Biochemist: The target is a Death-on-curing family protein from Methanomicrobiaceae.

Target sequence: MVDLTVKMIIEVQIHIIMASKHQEDERTEGLVRDYGTLDYLVDEMNYINDSCTKAALMLHGIASRHPFYQGNKRTALAIAEIILMLEGGWYIAAEDEAIDLYVREVACYQHDLNEVKCWLQKNCQKM

Starting binder: SKRIKFRLEILAAFLKVFKEQYTEAVESGDEEAVEEAEQAIARLDLLYEIVRDLLQKEEKKEQ

Folding the sequences together gives this model.
């Protein structure tokens, strides 16, 4: 993947919301609460060469900073996992429930960036 | 499983994004961007088919 852009992150959120059946997601596709966070995260990626660190930045940043009105956790996970798959052929090999719990913990400020990076290192496997 | 379906959703979203980037790159005449978008689309198509096949096998066995 050449470069992740703010537009790409928003398009992923739109797709997730449009595929959702949750009532709270209705008409929130593409609604950005904090563009500054999206700009910041994309800019920070430019200084990172390691795919795991990039994935951790996006997972932590999107889940915990809440740049969208809805879909922050799902978008954070989607962006992180696509970076891992495209750049290194990695996937998150933890159980669905463990991933869901961990991402909720990140969204609730229970893990810092370094902890998220370590969690990914422990839980990813080659495809 | 729930995780396999989620991966399909992720791959579908990225395919849409990269196909749009491909179109924009062609319109702008940026040959390097066209090649990069083509490579990303090819990888995503392959990953999508692999994950979709795994989902189909799982659903048939679950009844």
């Amino acid at each position: 993947m050449v470069d992740l852009t703010v537009k790409m992150i928003i398009e992923v959120q739109i797709h997730i919301i449009m595929a959702s059946k949750h009532q709270e997601d209705e008409r929130t596709e593409g609604l950005v609460r904090d563009y500054g966070t999206l700009d910041y995260l994309v800019d920070e990626m430019n200084y990172i060469n390691d795919s795991c660190t990039k994935a951790a930045l996006m997972l932590h940043g999107i889940a915990s900073r809440h740049p969208f009105y809805q879909g922050n956790k799902r978008t954070a996970l989607a962006i992180a996992e696509i970076i891992l798959m495209l750049e290194g052929g990695w996937y998150i090999a933890a159980e669905d429930e463990a991933i869901d719990l961990y991402v909720r913990e990140v969204a609730c400020y229970q893990h810092d960036l370094n902890e998220v990076k370590c969690w990914l290192q422990k839980n990813c496997q080659k495809m | 499983s729930k995780r396999i379906k989620f991966r399909l959703e992720i791959l579908a979203a990225f395919l849409k994004v990269f196909k749009e980037q491909y179109t924009e790159a062609v319109e702008s005449g940026d040959e390097e961007a066209v090649e990069e978008a083509e490579q990303a689309i090819a990888r995503l198509d392959l990953l999508y088919e692999i994950v979709r096949d795994l989902l189909q096998k799982e659903e048939k066995k679950e009844q």

Structural biologist: All the structures and outcomes here are computed predictions about the interface, not measurements.

Biochemist: What does Glu24→Ser do in the binder's first helix?

Structural biologist: The starting binder has no reliable placement, so Glu24 has no assignable contacts. The variant ranks about the same and is set aside. Ser24 finds no lasting partner.

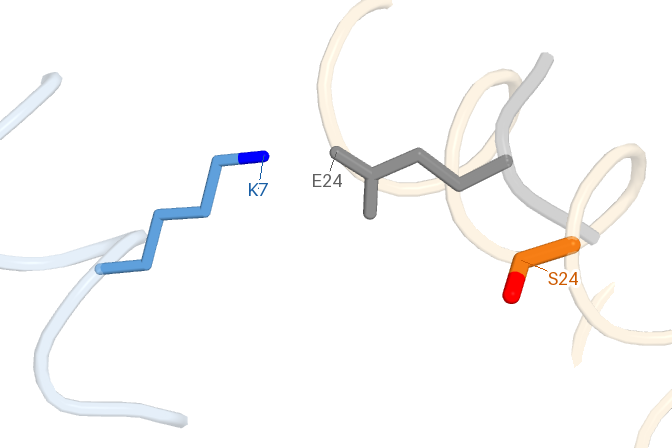
Glu24→Ser near target Lys7, with the old side chain gray, the new one orange and target residues blue. Throughout, dashed lines are the polar contacts of just the one model drawn; the discussion ignores those that don't recur across predictions.

Biochemist: And Ala13→Ile, in the same helix?

Structural biologist: Ala13's contacts are equally uncertain. This step ranks higher and becomes the best design so far. Ile13 rests against target His15, and its larger nonpolar surface probably helps seat the helix.

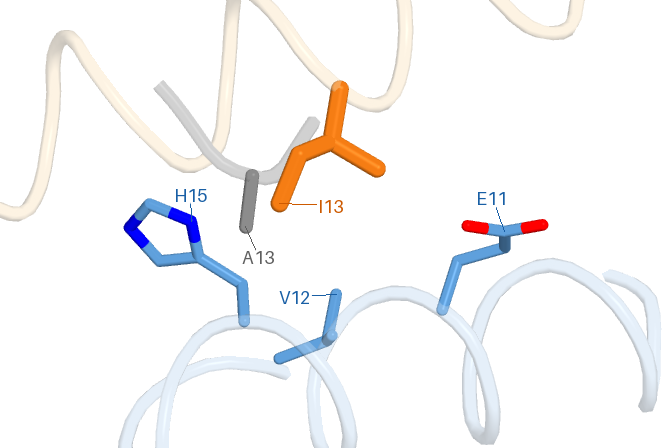
Ala13→Ile with target Glu11, Val12 and His15.

Biochemist: What about Leu11→His, where the leucine touches target Ile82?

Structural biologist: It is predicted to destabilize the complex, so leucine stays. His11 holds no consistent contact, although binder Phe18 reaches target Leu86. A polar ring seems a poor substitute on this greasy surface.

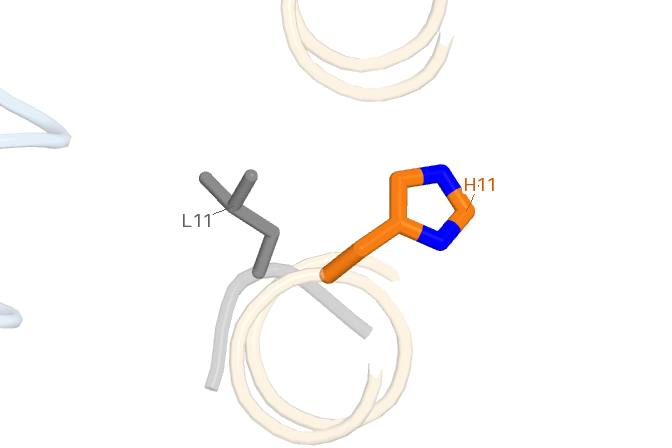
Leu11→His, with the old binder laid onto the new pose.

Biochemist: Binder Phe14 touches target Leu4, Met8, Ile82 and Leu86. How does Phe14→Met fare?

Structural biologist: The ranking hardly moves, and Phe14 remains. Methionine keeps Met8 and Ile82, while binder Leu47 loses target Met127. A flexible hydrophobic chain apparently suffices here.

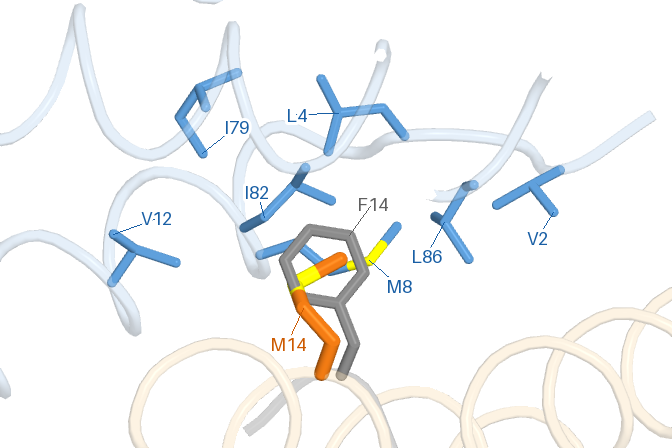
Phe14→Met with target residues including Leu4, Met8, Ile82 and Leu86.

Biochemist: Glu9→Phe replaces a residue that touches and hydrogen-bonds to target His15. What happens?

Structural biologist: It ranks higher and is carried forward. Phe9 lies across target His15, Ile16 and Ala19, and that broader nonpolar contact likely outweighs the hydrogen bond. Binder Lys2 also gains a salt bridge to target Asp100, and binder Arg7 meets target Glu81.

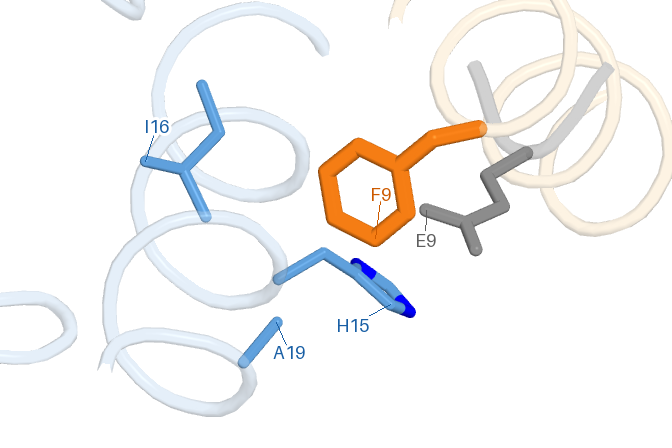
Glu9→Phe with target His15, Ile16 and Ala19.

Biochemist: Binder Leu11 now sits against target Met85. What comes of Leu11→Phe?

Structural biologist: The design ranks far lower, and the mutation is dropped. Phe11 touches target Ile82 and Met85, and binder Phe18 gains target Leu86. However, binder Lys2 loses its salt bridge and binder Phe14 loses target Leu4. The bulky ring may shift the helix.

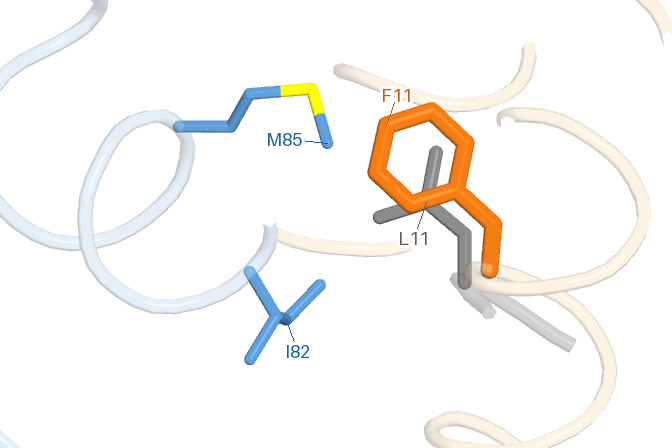
Leu11→Phe with target Ile82 and Met85.

Biochemist: And Val34→Ala, at a second-helix position with no persistent target contact?

Structural biologist: It ranks level with the best design so far and isn't kept. Alanine stays clear of the target too, which probably explains the indifference.

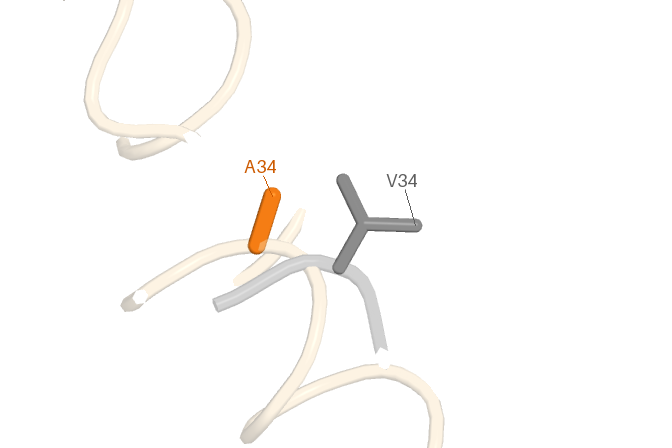
Val34→Ala, with no target residue close enough to draw.

Biochemist: Binder Arg3 forms salt bridges with target Asp96 and Asp100 and touches Ile99. What does Arg3→Met do?

Structural biologist: It is predicted to stabilize the complex, giving a new best design so far. Met3 nestles among target Leu77, Glu81, Asp96 and Ile99. Its backbone hydrogen-bonds to Asp96, as does binder Ser1, while binder Lys2 loses its bridge to Asp100. Nonpolar packing may be worth more here than salt bridges, which compete with water.

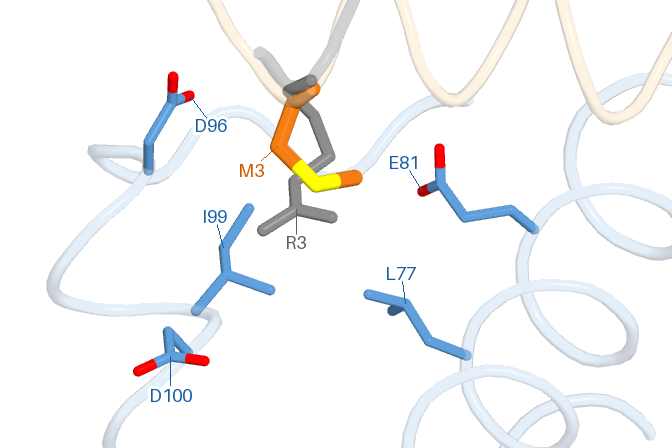
Arg3→Met with target Leu77, Glu81, Asp96, Ile99 and Asp100.

Biochemist: How about Arg43→Met, where the second helix leans on target Leu86?

Structural biologist: The ranking is essentially unchanged, so arginine stays. Met43 also touches Leu86, and binder Gln21 picks up target Met8. Either side chain can presumably supply the carbon surface for that contact.

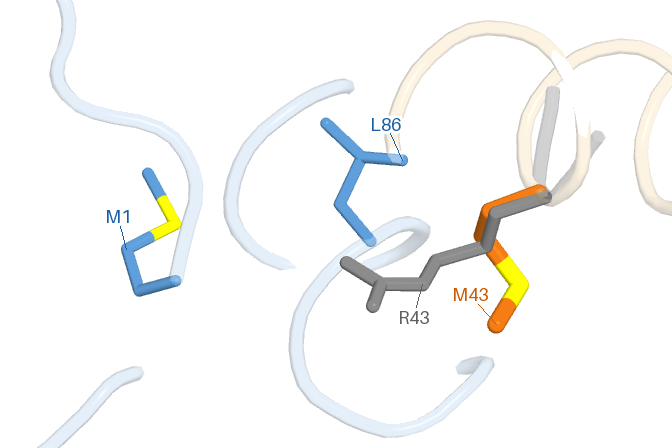
Arg43→Met with target Met1 and Leu86.

Biochemist: Binder Phe14 currently contacts target Leu4, Val12 and Ile82. What follows from Phe14→Tyr?

Structural biologist: That step is predicted to destabilize the complex greatly and is discarded. Tyr14 touches target Met8, Val12, Ile82 and Leu86, and binder Glu20 moves away from the like charge of target Glu11. The contacts alone don't explain the drop. Since methionine is tolerated, I suspect the cost of burying a hydroxyl among hydrophobic residues.

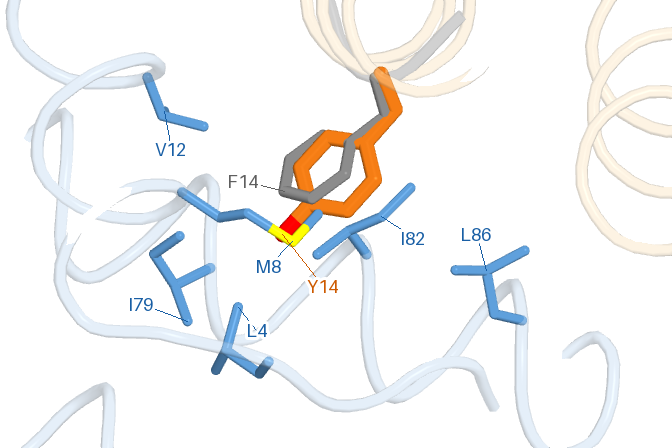
Phe14→Tyr with target Leu4, Met8, Val12, Ile79, Ile82 and Leu86.

Biochemist: And Phe6→Leu, where the ring covers target Leu77 and Ala78?

Structural biologist: It ranks much lower, so Phe6 is retained. Leucine reaches only Leu77. Binder Ser1 loses its hydrogen bond to target Asp96, and binder Met3 loses target Glu81. The ring likely fills space that leucine cannot, steadying the start of the helix.

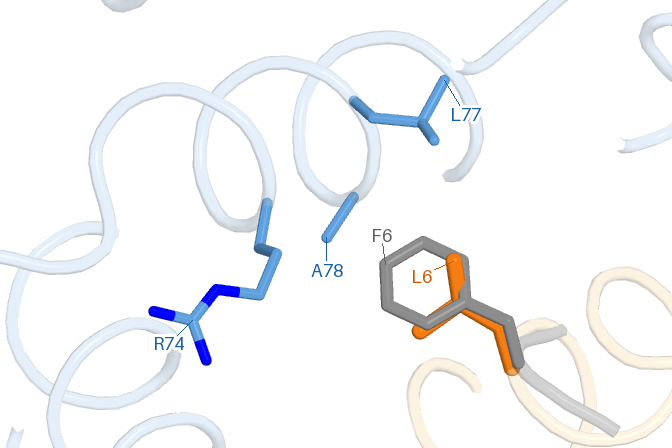
Phe6→Leu with target Arg74, Leu77 and Ala78.

Biochemist: In the second helix, Ile50 touches target Met127. Does Ile50→Thr matter?

Structural biologist: It makes little difference to the ranking and is left behind. Threonine keeps the contact, suggesting that this spot tolerates a smaller, more polar residue.

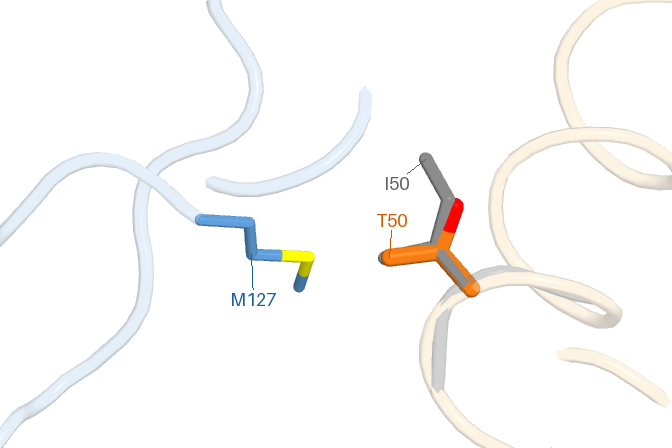
Ile50→Thr with target Met127.

Biochemist: What about Leu11→Glu, with the leucine still against target Met85?

Structural biologist: The variant falls far down the ranking and is rejected. The binder can no longer be placed reliably, so I can't assign new contacts. A charge probably suits this nonpolar patch poorly. Together with histidine and phenylalanine, that suggests both leucine's shape and its hydrophobicity matter.

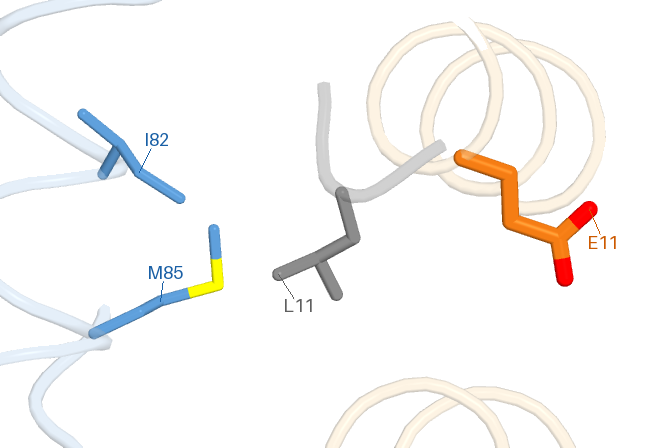
Leu11→Glu laid onto the earlier design's pose, with target Ile82 and Met85.

Biochemist: Binder Val17 meets target Met8 and Glu11. How does Val17→Ala compare?

Structural biologist: It ranks about the same, and valine stays. Alanine keeps only Met8, while binder Ala40 gains target Val2. The lost contact may contribute little, or the new one may offset it.

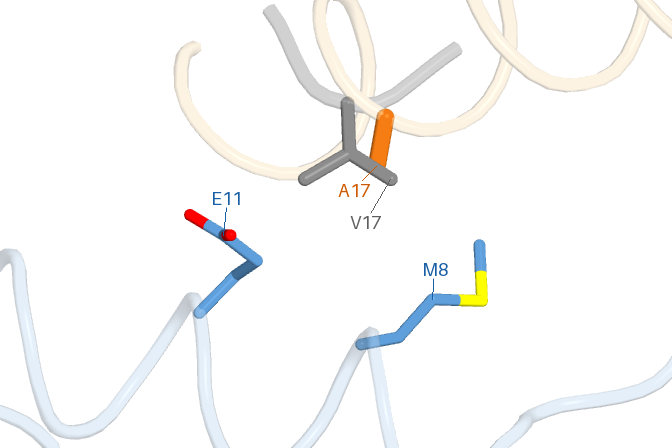
Val17→Ala with target Met8 and Glu11.

Biochemist: And Ile10→Val, where isoleucine touches target Ala78 and Ile82?

Structural biologist: This ranks higher and becomes the best design so far. Val10 touches only Ala78, and binder Phe6 gains target Arg74. Meanwhile, binder Met3, Arg7 and Phe14 lose target Glu81, Met85 and Leu4, respectively. Those losses don't explain the improvement, but perhaps the smaller side chain lets the helix settle more comfortably.

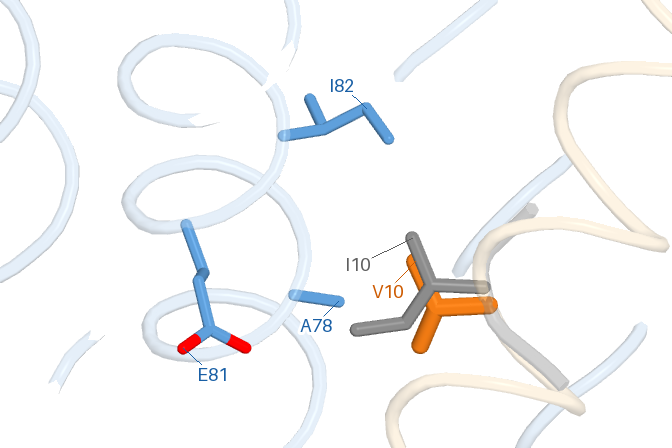
Ile10→Val with target Ala78, Glu81 and Ile82.

Biochemist: Glu36, in the second helix, just grazes target Val2. What does Glu36→Ala do?

Structural biologist: The ranking holds steady, and the mutation isn't adopted. Alanine likewise only brushes Val2, so the position seems peripheral.

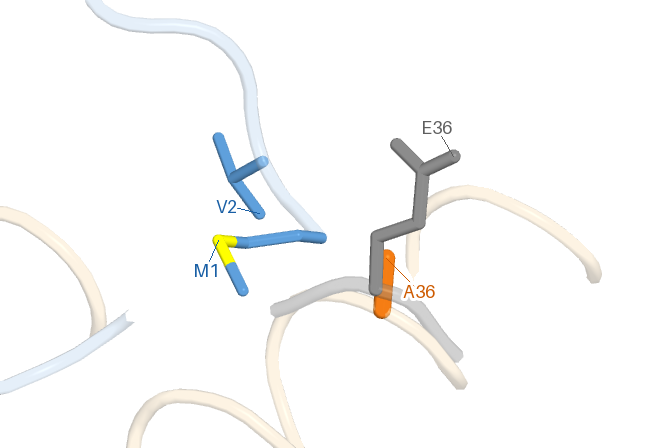
Glu36→Ala with target Met1 and Val2.

Biochemist: Which design comes out best overall?

Structural biologist: The one carrying Ala13→Ile, Glu9→Phe, Arg3→Met and Ile10→Val. It ranks far above the start, and its interface is predicted with confidence.

Final binder: SKMIKFRLFVLAIFLKVFKEQYTEAVESGDEEAVEEAEQAIARLDLLYEIVRDLLQKEEKKEQ

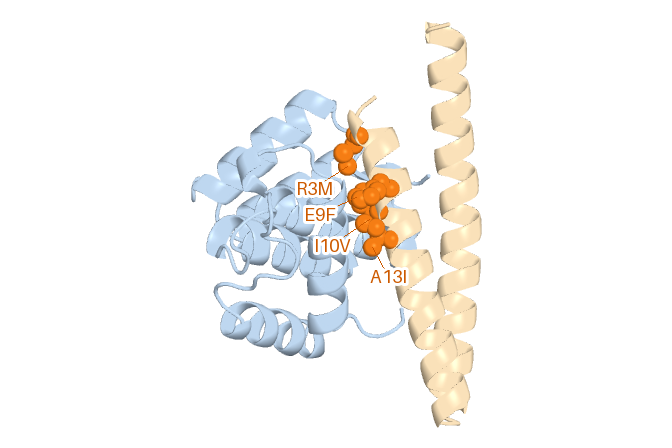
The final complex, with the target pale blue, the binder pale orange and the changed side chains as orange spheres.

Biochemist: So what does this target want from a binder?

Structural biologist: The predictions favor a helix with a closely fitted hydrophobic face. Near its start, they favor methionine at binder position 3 against target Leu77 and Ile99, an aromatic ring at 6 over target Arg74, Leu77 and Ala78, and a compact valine at 10 against Ala78. Binder Phe9 and Ile13 cover the patch around target His15. Position 11 prefers leucine beside target Met85, and 14 takes phenylalanine or methionine near target Ile82.

Polar contacts accompany this core. The binder's first residues hydrogen-bond to target Asp96, and binder Arg7 pairs with target Glu81 and the backbone of Ile92. Binder Glu24 forms a salt bridge with target Lys7, though its value in this pose is untested. The second helix adds contacts around target Met85, Leu86 and Met127 and tolerates each mutation tried there.

The predictions argue against polarity, charge or an aromatic ring at binder position 11, tyrosine at 14, and shrinking the ring at 6 to leucine.